# A minibinder for a bacterial nucleotidyl transferase domain protein

The target is the polymerase nucleotidyl transferase domain-containing protein from Bacteria, and the binder is a 65-residue minibinder.

Target sequence: MPPLAEPIPAGRDSRTARVPAIEAAMIREVTGRLVAALAPERVLLFGSYAWGSPDADSDLDLYLIVADDAEPAHRIARRGHLALRGLKVPVDLIVRTHSESARNALAVSSLDYEVLQRGVPLYG

Starting binder sequence: MKYEAEILPNGWLRVTFEDGSVFIFELFEEDGEPHVVFVIALPFGKEPSEEQVEVALEAYERAAQ

Predicted structure:
Amino acid sequence: MPPLAEPIPAGRDSRTARVPAIEAAMIREVTGRLVAALAPERVLLFGSYAWGSPDADSDLDLYLIVADDAEPAHRIARRGHLALRGLKVPVDLIVRTHSESARNALAVSSLDYEVLQRGVPLYG
Amino acid sequence: MKYEAEILPNGWLRVTFEDGSVFIFELFEEDGEPHVVFVIALPFGKEPSEEQVEVALEAYERAAQ
Repeated sequence: MPPLAEPIPAGRDSRTARVPAIEAAMIREVTGRLVAALAPERVLLFGSYAWGSPDADSDLDLYLIVADDAEPAHRIARRGHLALRGLKVPVDLIVRTHSESARNALAVSSLDYEVLQRGVPLYG
Repeated sequence: MKYEAEILPNGWLRVTFEDGSVFIFELFEEDGEPHVVFVIALPFGKEPSEEQVEVALEAYERAAQ
């Protein structure tokens, strides 16, 4: 991988012409709503906002780790989307139990491994 | 004030202080002046003090060298 370095030069250039991205305050709002609604162990940012070049069509990609004895992950994800209702931000939620995340991450080619290695922690 | 700073893959700055608190900032430059924008704290819910924001700006300027 490259390089990642390519998106970085923007930090030294004028950002007044930057393509619209989700504002920092919105990231805090989304995180706060998800924490309040779901009581996750961890929330991590991944995808283009964490290591790429997001644009106006990019989703805010979030990876949530919840306790093993929580309700089924699809129901947690549904509750998460309901908690974000009214926000004008496209959010993609991946929900894992603690054991599921650890098990999946044993495969170095998995998304779980990549998120745990390169994701930006937002909570936990 | 002692700290460690790291530029993340997306260009954000993570600053870790001795007490274990972590603040993440978005970096940008406007009209030749460096700026930092507070993104999130670990633990969640805290805001950086004025001194911590100044530390983040200093760290950004050092990274620019």

Every structure and every binding outcome in this talk is computed by a model, and none of it has been measured in a laboratory.

## Glu26 to Arg, Phe38 to His

The variant with Glu26 to Arg and Phe38 to His gains predicted affinity, so both mutations go into the baseline. Residue 26 is on the binder's third strand. As Glu it comes only loosely near the target's Arg18; as Arg it packs against the target's Pro20 and forms a salt bridge with the target's Glu23. On strand four, residue 38 keeps its backbone hydrogen bond to the target's Arg28 and its packing there, whether Phe or His. The opposite charges of Arg26 and Glu23 probably help, but the pose also shifts and the two mutations come together, so neither can claim the gain.

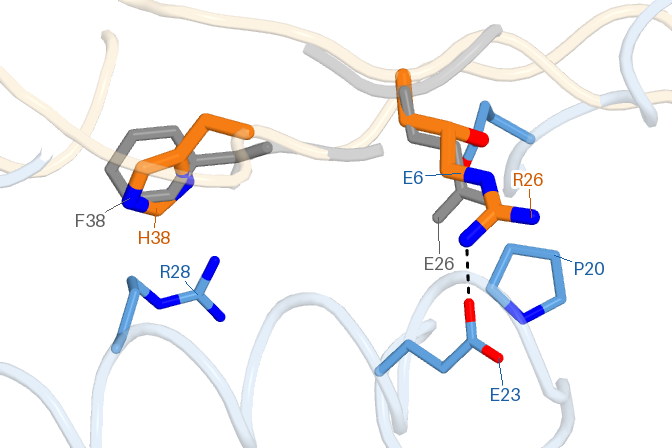
Glu26 to Arg and Phe38 to His, with the old side chains in gray, the new ones in orange and the target's Glu6, Pro20, Glu23 and Arg28 in blue; the old binder is laid onto the new pose. Each close-up shows one of several predicted models, with close polar atoms joined by dashes; the discussion ignores those that don't recur across predictions.

## Ala41 to Arg

With Ala41 to Arg, this binder is predicted to grip the target far worse, and the baseline stays put. Ala41 is on strand four, where its small side chain just grazes the target's Leu122. With Arg there, the model can no longer place the binder with confidence, so there are no new contacts to read. A likely reason is size and charge: a long, charged side chain replaces a tiny nonpolar one beside a greasy residue.

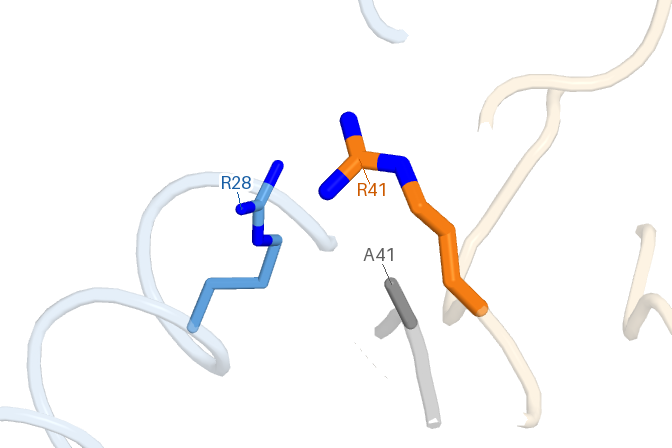
Ala41 to Arg, shown with the target's Arg28.

## Phe28 to Asn, His35 to Lys, Phe44 to Tyr

The binder with Phe28 to Asn, His35 to Lys and Phe44 to Tyr should bind the target much less avidly than the baseline, by the model's estimate. None of the three is kept. In the baseline, Phe28 on strand three packs against the target's Arg18 and Pro20, and Phe44, in a loop, packs against the target's Arg28, Thr31, Gly32 and Tyr123. His35 has no steady contact. The variant has no reliable pose. Putting polar groups at two aromatic contact points may be what hurts, though the trio can't be separated.

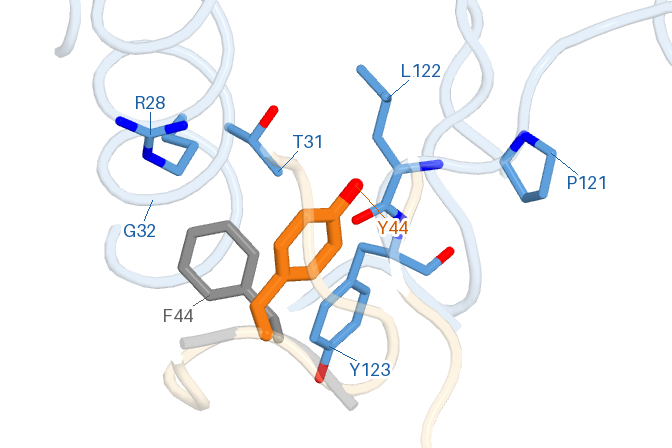
Phe44 to Tyr, with the variant laid onto the earlier design's pose and the target's Arg28, Thr31, Gly32, Pro121, Leu122 and Tyr123 drawn.

## Ile24 to Val, Phe28 to Met, Tyr60 to Asn

Set against the baseline, the variant with Ile24 to Val, Phe28 to Met and Tyr60 to Asn is predicted to be a far weaker binder, and it is dropped. Phe28 is the one with firm contacts, to the target's Arg18 and Pro20. Ile24, also on strand three, only brushes Val120 and Pro121 of the target, and Tyr60, on the helix, has no steady contact in this baseline. Again the model finds no dependable placement. Met is greasy but lacks the aromatic ring, which may matter at position 28; the other two mutations leave that open.

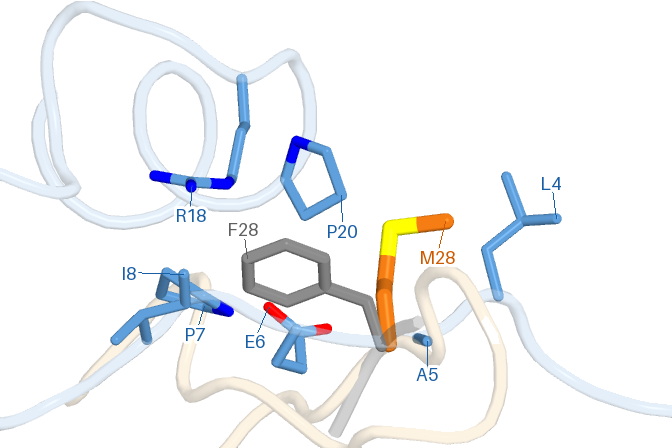
Phe28 to Met, with the variant laid onto the earlier design's pose and the target's Leu4, Ala5, Glu6, Pro7, Ile8, Arg18 and Pro20 drawn.

## Leu27 to Arg

Leu27 to Arg on the binder: predicted binding goes up against the baseline, and the mutation is carried forward. The side chain at position 27, on strand three, has no steady target contact either as Leu or as Arg. What changes is nearby: the pose shifts a little, and the neighboring Phe28 now packs against the target's Ala17. That accompanies the gain, but the contacts don't show why Arg27 would cause it.

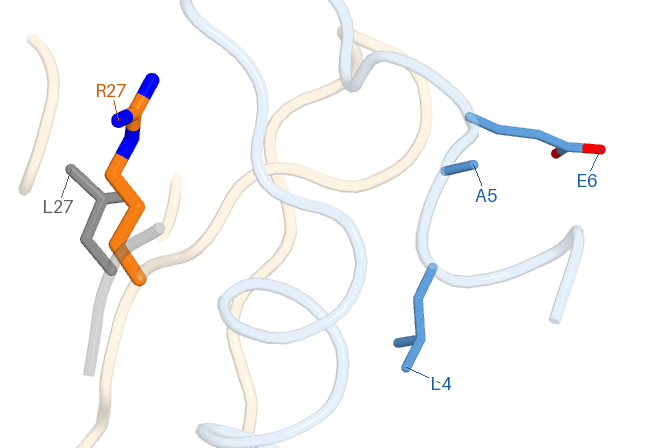
Leu27 to Arg, shown with the target's Leu4, Ala5 and Glu6.

## Asn10 to Ile, Glu30 to Tyr, Leu42 to Met

With Asn10 to Ile, Glu30 to Tyr and Leu42 to Met together, predicted binding deteriorates badly versus the baseline, which stays unchanged. Asn10 sits in a loop, where its side chain hydrogen-bonds to the backbone of the target's Tyr49 and packs against Ala50. Leu42, on strand four, packs against the target's Pro121, Leu122 and Tyr123. Glu30 merely skims Ala17. The model loses its confident pose. Ile can't make a side-chain hydrogen bond, so position 10 is a plausible weak point, but the other two mutations may contribute.

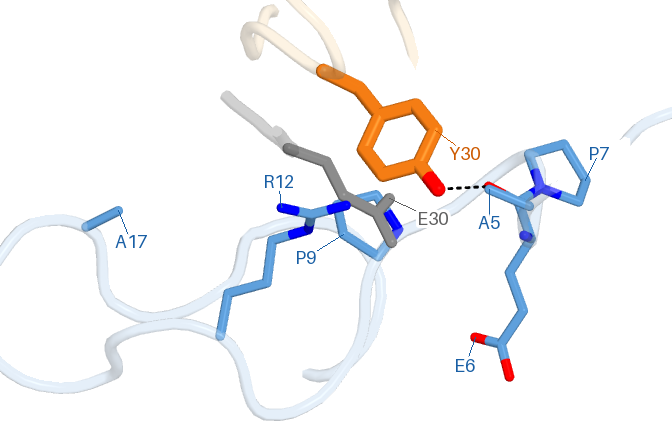
Glu30 to Tyr, shown with the target's Ala5, Glu6, Pro7, Pro9, Arg12 and Ala17.

## Phe28 to Asn, Glu29 to Arg, Leu42 to Pro

The variant with Phe28 to Asn, Glu29 to Arg and Leu42 to Pro shows a large loss in predicted affinity, and nothing is kept. Two baseline contact residues change at once: Phe28, packed on the target's Ala17 and Pro20, and Leu42, packed on Pro121, Leu122 and Tyr123. Glu29 has only a faint contact with Ala17. No trustworthy pose comes back. Polar Asn is a poor stand-in for Phe beside nonpolar residues, which may be part of the story, but the mutations aren't tested apart.

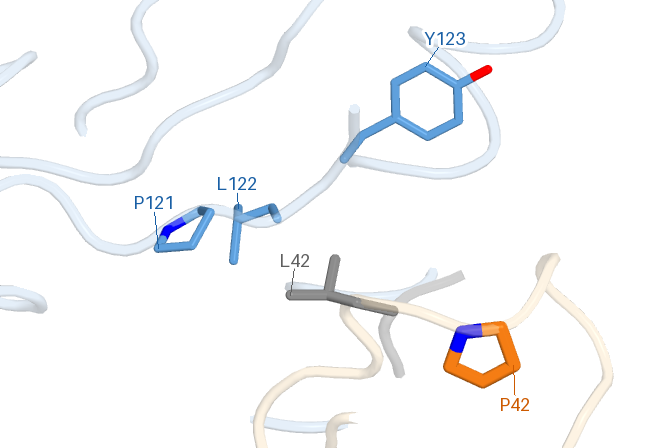
Leu42 to Pro, with the variant laid onto the earlier design's pose and the target's Pro121, Leu122 and Tyr123 drawn.

## Asn10 to Ser

With Asn10 to Ser alone, this binder is predicted to grip the target far worse, so Asn10 stays. This time there is a pose to inspect. The hydrogen bond to the backbone of the target's Tyr49 is gone, and Ser10 only grazes Ala50, Trp51 and Val120. Binder residues Pro9, Trp12 and Ile24 pick up packing on the target's Arg118 or Val120, while Leu42 loses Leu122. Ser is polar too, but shorter, so the likely lesson is that polarity without reach isn't enough here.

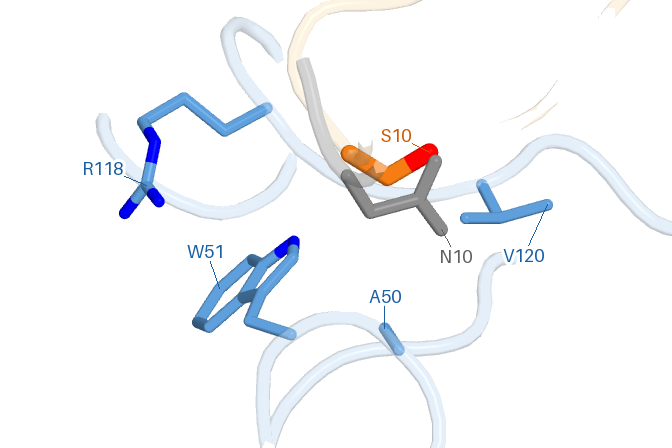
Asn10 to Ser, with the old binder laid onto the new pose and the target's Ala50, Trp51, Arg118 and Val120 drawn.

## Leu8 to Ile

The binder with Leu8 to Ile should bind the target about as avidly as the baseline, the model says; the mutation isn't adopted. Residue 8, on the first strand, packs against the target's Val120 in both versions. Phe28 loses its contact with Ala17, at no visible cost. Leu and Ile are equally greasy and the same size, which probably explains why the swap is tolerated.

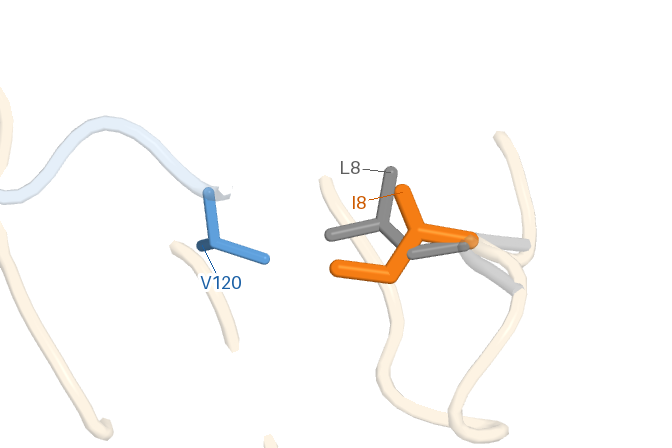
Leu8 to Ile, shown with the target's Val120.

## Trp12 to Arg, Phe44 to Pro

Set against the baseline, the variant with Trp12 to Arg and Phe44 to Pro is predicted to be a much weaker binder, and both mutations are discarded. Trp12, on strand two, normally packs on the target's Leu45, and Phe44 covers Arg28, Thr31, Gly32 and Tyr123. Now the binder sits in a different pose, with Arg12 in a salt bridge to the target's Asp92 and Pro44 against Arg103. The new charge pairing probably doesn't repay the loss of two large aromatic side chains, though which loss matters more is unknown.

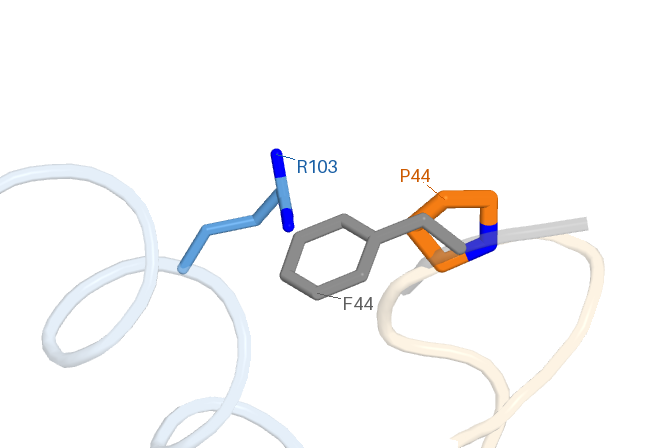
Phe44 to Pro, with the old binder laid onto the new pose and the target's Arg103 drawn.

## Asn10 to Val

Asn10 to Val on the binder: predicted binding is far down against the baseline, and Asn10 stays again. Val10 packs against the target's Trp51 and Val120, but the hydrogen bond to Tyr49's backbone disappears. The pose shifts: Trp12 gains Val120 and Glu30 gains a salt bridge with Arg18, while Leu8, Phe28 and Ile40 each lose a contact. Val has no polar group to replace the lost hydrogen bond, and the extra greasy packing apparently doesn't compensate.

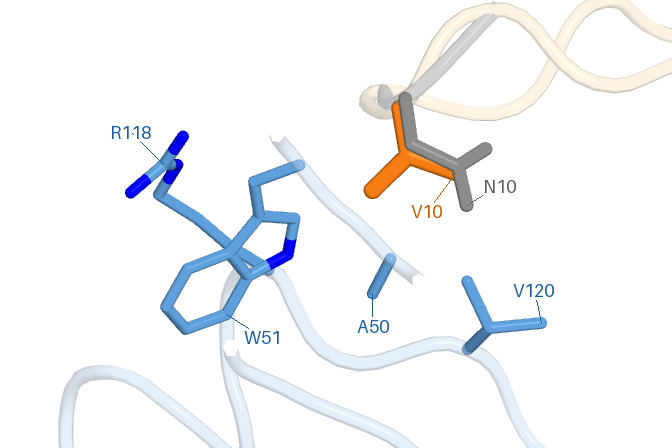
Asn10 to Val, with the old binder laid onto the new pose and the target's Ala50, Trp51, Arg118 and Val120 drawn.

## Asp31 to Glu, Gly32 to Thr

With Asp31 to Glu and Gly32 to Thr, predicted binding falls sharply below the baseline, and the pair is rejected. Both residues lie in the loop after strand three. Asp31 only skims the target's Arg12, and Gly32 touches nothing steadily. Even so, the model can't settle on a pose. The contacts don't explain so large a drop.

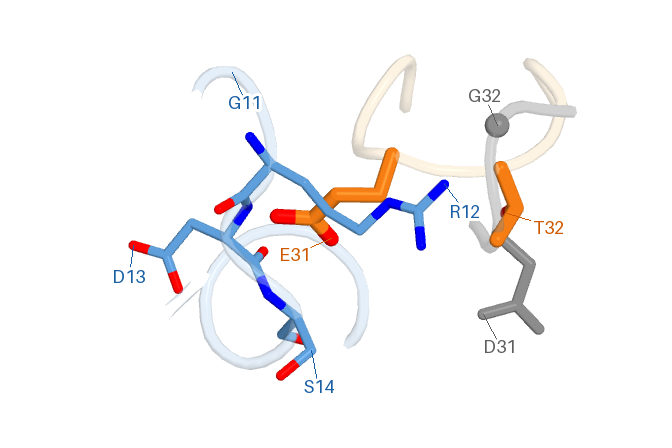
Asp31 to Glu and Gly32 to Thr, with the variant laid onto the earlier design's pose and the target's Gly11, Arg12, Asp13 and Ser14 drawn.

## Val37 to Tyr, Ala41 to Ile

The variant with Val37 to Tyr and Ala41 to Ile takes a heavy loss in predicted affinity, and the baseline holds. Both positions are on strand four. Val37 packs against the target's Ala24, and Ala41 lightly meets Leu122. The confident pose is lost. Both replacements are bulkier, so crowding is a reasonable suspicion, with the blame unassigned between them.

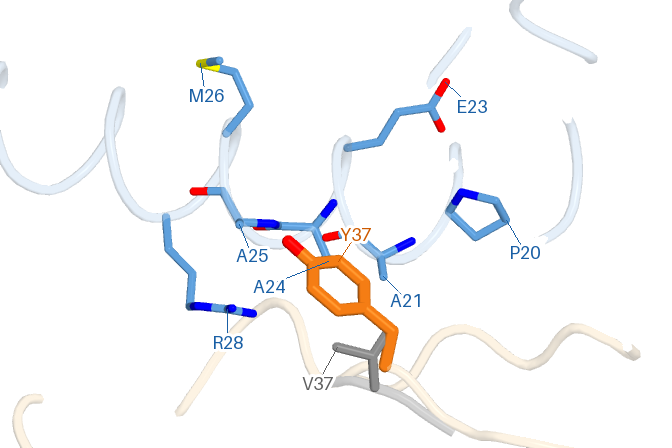
Val37 to Tyr, with the variant laid onto the earlier design's pose and the target's Pro20, Ala21, Glu23, Ala24, Ala25, Met26 and Arg28 drawn.

## Asn10 to Val, Arg26 to Asn, Leu42 to Val

With Asn10 to Val, Arg26 to Asn and Leu42 to Val, this binder is predicted to grip the target far worse, and none of the three is kept. The baseline contacts at stake are Asn10's hydrogen bond to Tyr49's backbone, Arg26's salt bridge with Glu23, and Leu42's packing on Pro121, Leu122 and Tyr123. The model gives no secure pose. Asn10 to Val is already very costly by itself, so this result says little about the other two.

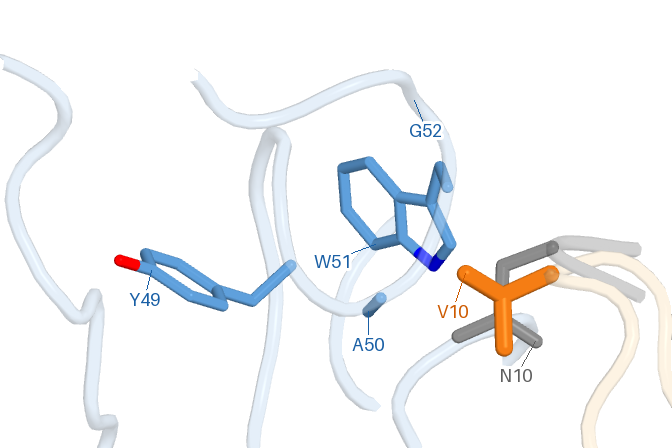
Asn10 to Val, shown with the target's Tyr49, Ala50, Trp51 and Gly52.

## Lys46 to Leu

The binder with Lys46 to Leu should bind the target more avidly than the baseline, according to the model, and Leu46 joins the baseline. Residue 46 lies in the loop after strand four and has no steady target contact before or after. The contacts offer no explanation for this gain.

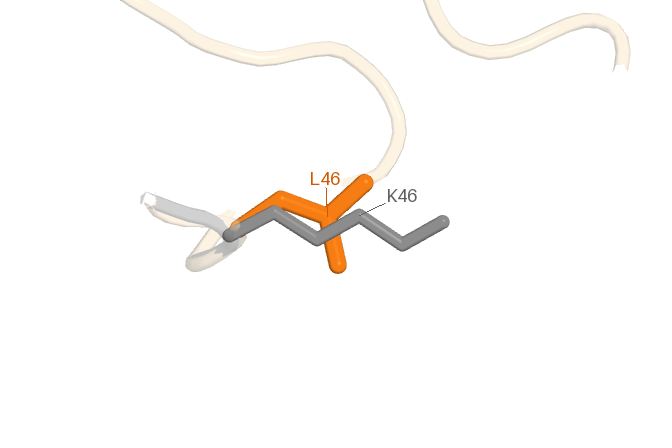
Lys46 to Leu, where no target residue is close enough to be drawn.

## Phe28 to Met, Leu42 to Phe

Set against the baseline, the variant with Phe28 to Met and Leu42 to Phe is predicted to be a weaker binder, and it isn't kept. Phe42 still packs against the target's Pro121, Leu122 and Tyr123, just as Leu42 does. Met28, however, loses Phe28's packing on Pro20, and Arg26 loses its salt bridge with Glu23. The visible losses are around position 28, which suggests that the aromatic ring is useful there, but the pair doesn't prove it.

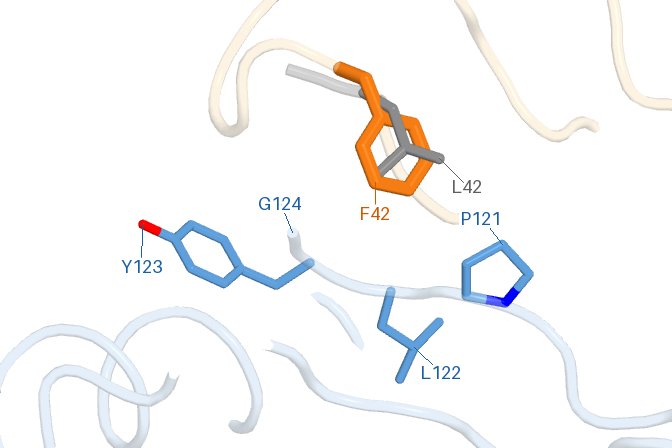
Leu42 to Phe, shown with the target's Pro121, Leu122, Tyr123 and Gly124.

## Leu8 to Ile, Glu30 to Asp, Ala59 to Val

Leu8 to Ile, Glu30 to Asp and Ala59 to Val on the binder: predicted binding is up against the baseline, and all three are carried forward. Asp30, on strand three, forms a salt bridge with the target's Arg18, where Glu30 has no steady contact in this baseline. Ile8 just grazes Val120, and Val59, on the helix, touches nothing. Leu8 to Ile made no real difference alone in an earlier baseline, so the new charge pairing is the likeliest contributor, but Ala59 to Val hasn't been tested separately.

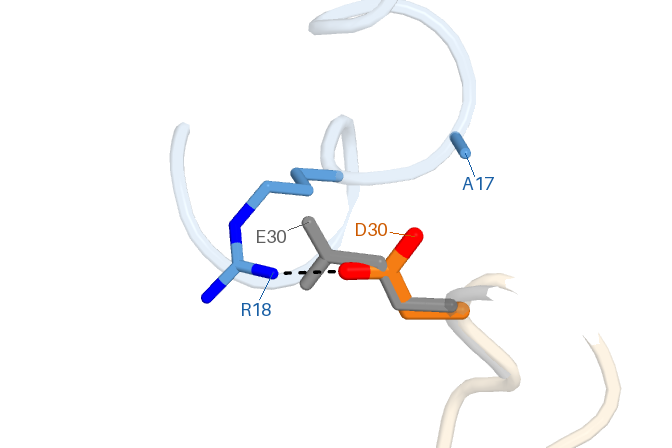
Glu30 to Asp, shown with the target's Ala17 and Arg18.

## Leu42 to Ile

With Leu42 to Ile, predicted binding deteriorates versus the baseline, and Leu42 stays. Ile42 still packs against the target's Pro121 but gives up Leu122 and Tyr123. Both side chains are greasy and equal in size, so the difference probably lies in shape: Ile branches in a different place and covers less of this patch.

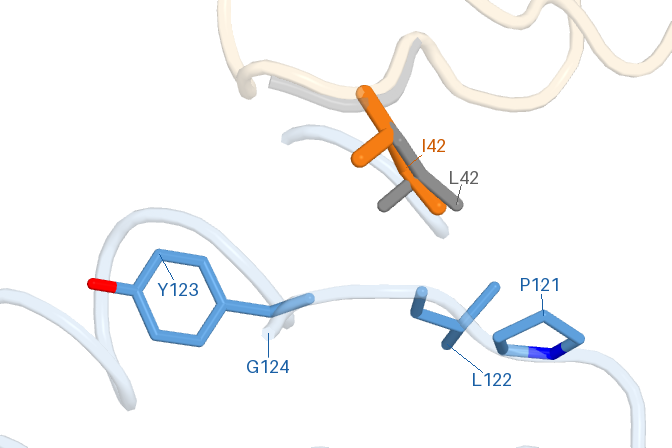
Leu42 to Ile, shown with the target's Pro121, Leu122, Tyr123 and Gly124.

## The best design

The best design overall is the one that takes in Leu8 to Ile, Glu30 to Asp and Ala59 to Val, on top of Glu26 to Arg, Phe38 to His, Leu27 to Arg and Lys46 to Leu. It is predicted to bind far better than the starting design, with a confident modelled interface.

Final binder sequence: MKYEAEIIPNGWLRVTFEDGSVFIFRRFEDDGEPHVVHVIALPFGLEPSEEQVEVALEVYERAAQ

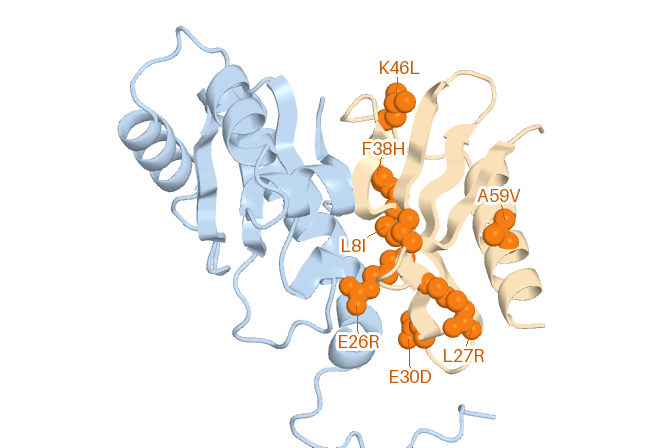
The whole final complex, with the target in pale blue, the binder in pale orange and the side chains that differ from the start as orange spheres.

## What this target wants from a binder

The predictions most clearly favor Asn at position 10, where the side chain hydrogen-bonds to the backbone around the target's Tyr49 and Ala50. Ser and Val each fail there alone, so avoid both shorter polar and purely greasy replacements.

Position 42 favors Leu, against the target's Pro121, Leu122 and Tyr123. Ile is worse alone, and no other replacement appears in a successful variant, though those were all tested in combinations.

Large aromatics look right at 12, 28 and 44, facing Leu45, the Pro20 and Ala21 area, and the Arg28 to Gly32 stretch with Tyr123. Every change there came with others, so this is a softer lesson. Position 41 favors small Ala: Arg fails alone, and Ile fails alongside a bulky Tyr at 37, where Val fits against Ala21 and Ala24.

Charge seems to help at the edge, with Arg26 facing the target's Glu23 and Asp30 facing Arg18, although both arrived in groups. Position 38 holds Arg28 through its backbone, and His is acceptable there. Position 8 takes Leu or Ile. Arg27 and Leu46 are each predicted to help alone, for reasons the contacts don't reveal, while changing Asp31 and Gly32 together is best avoided.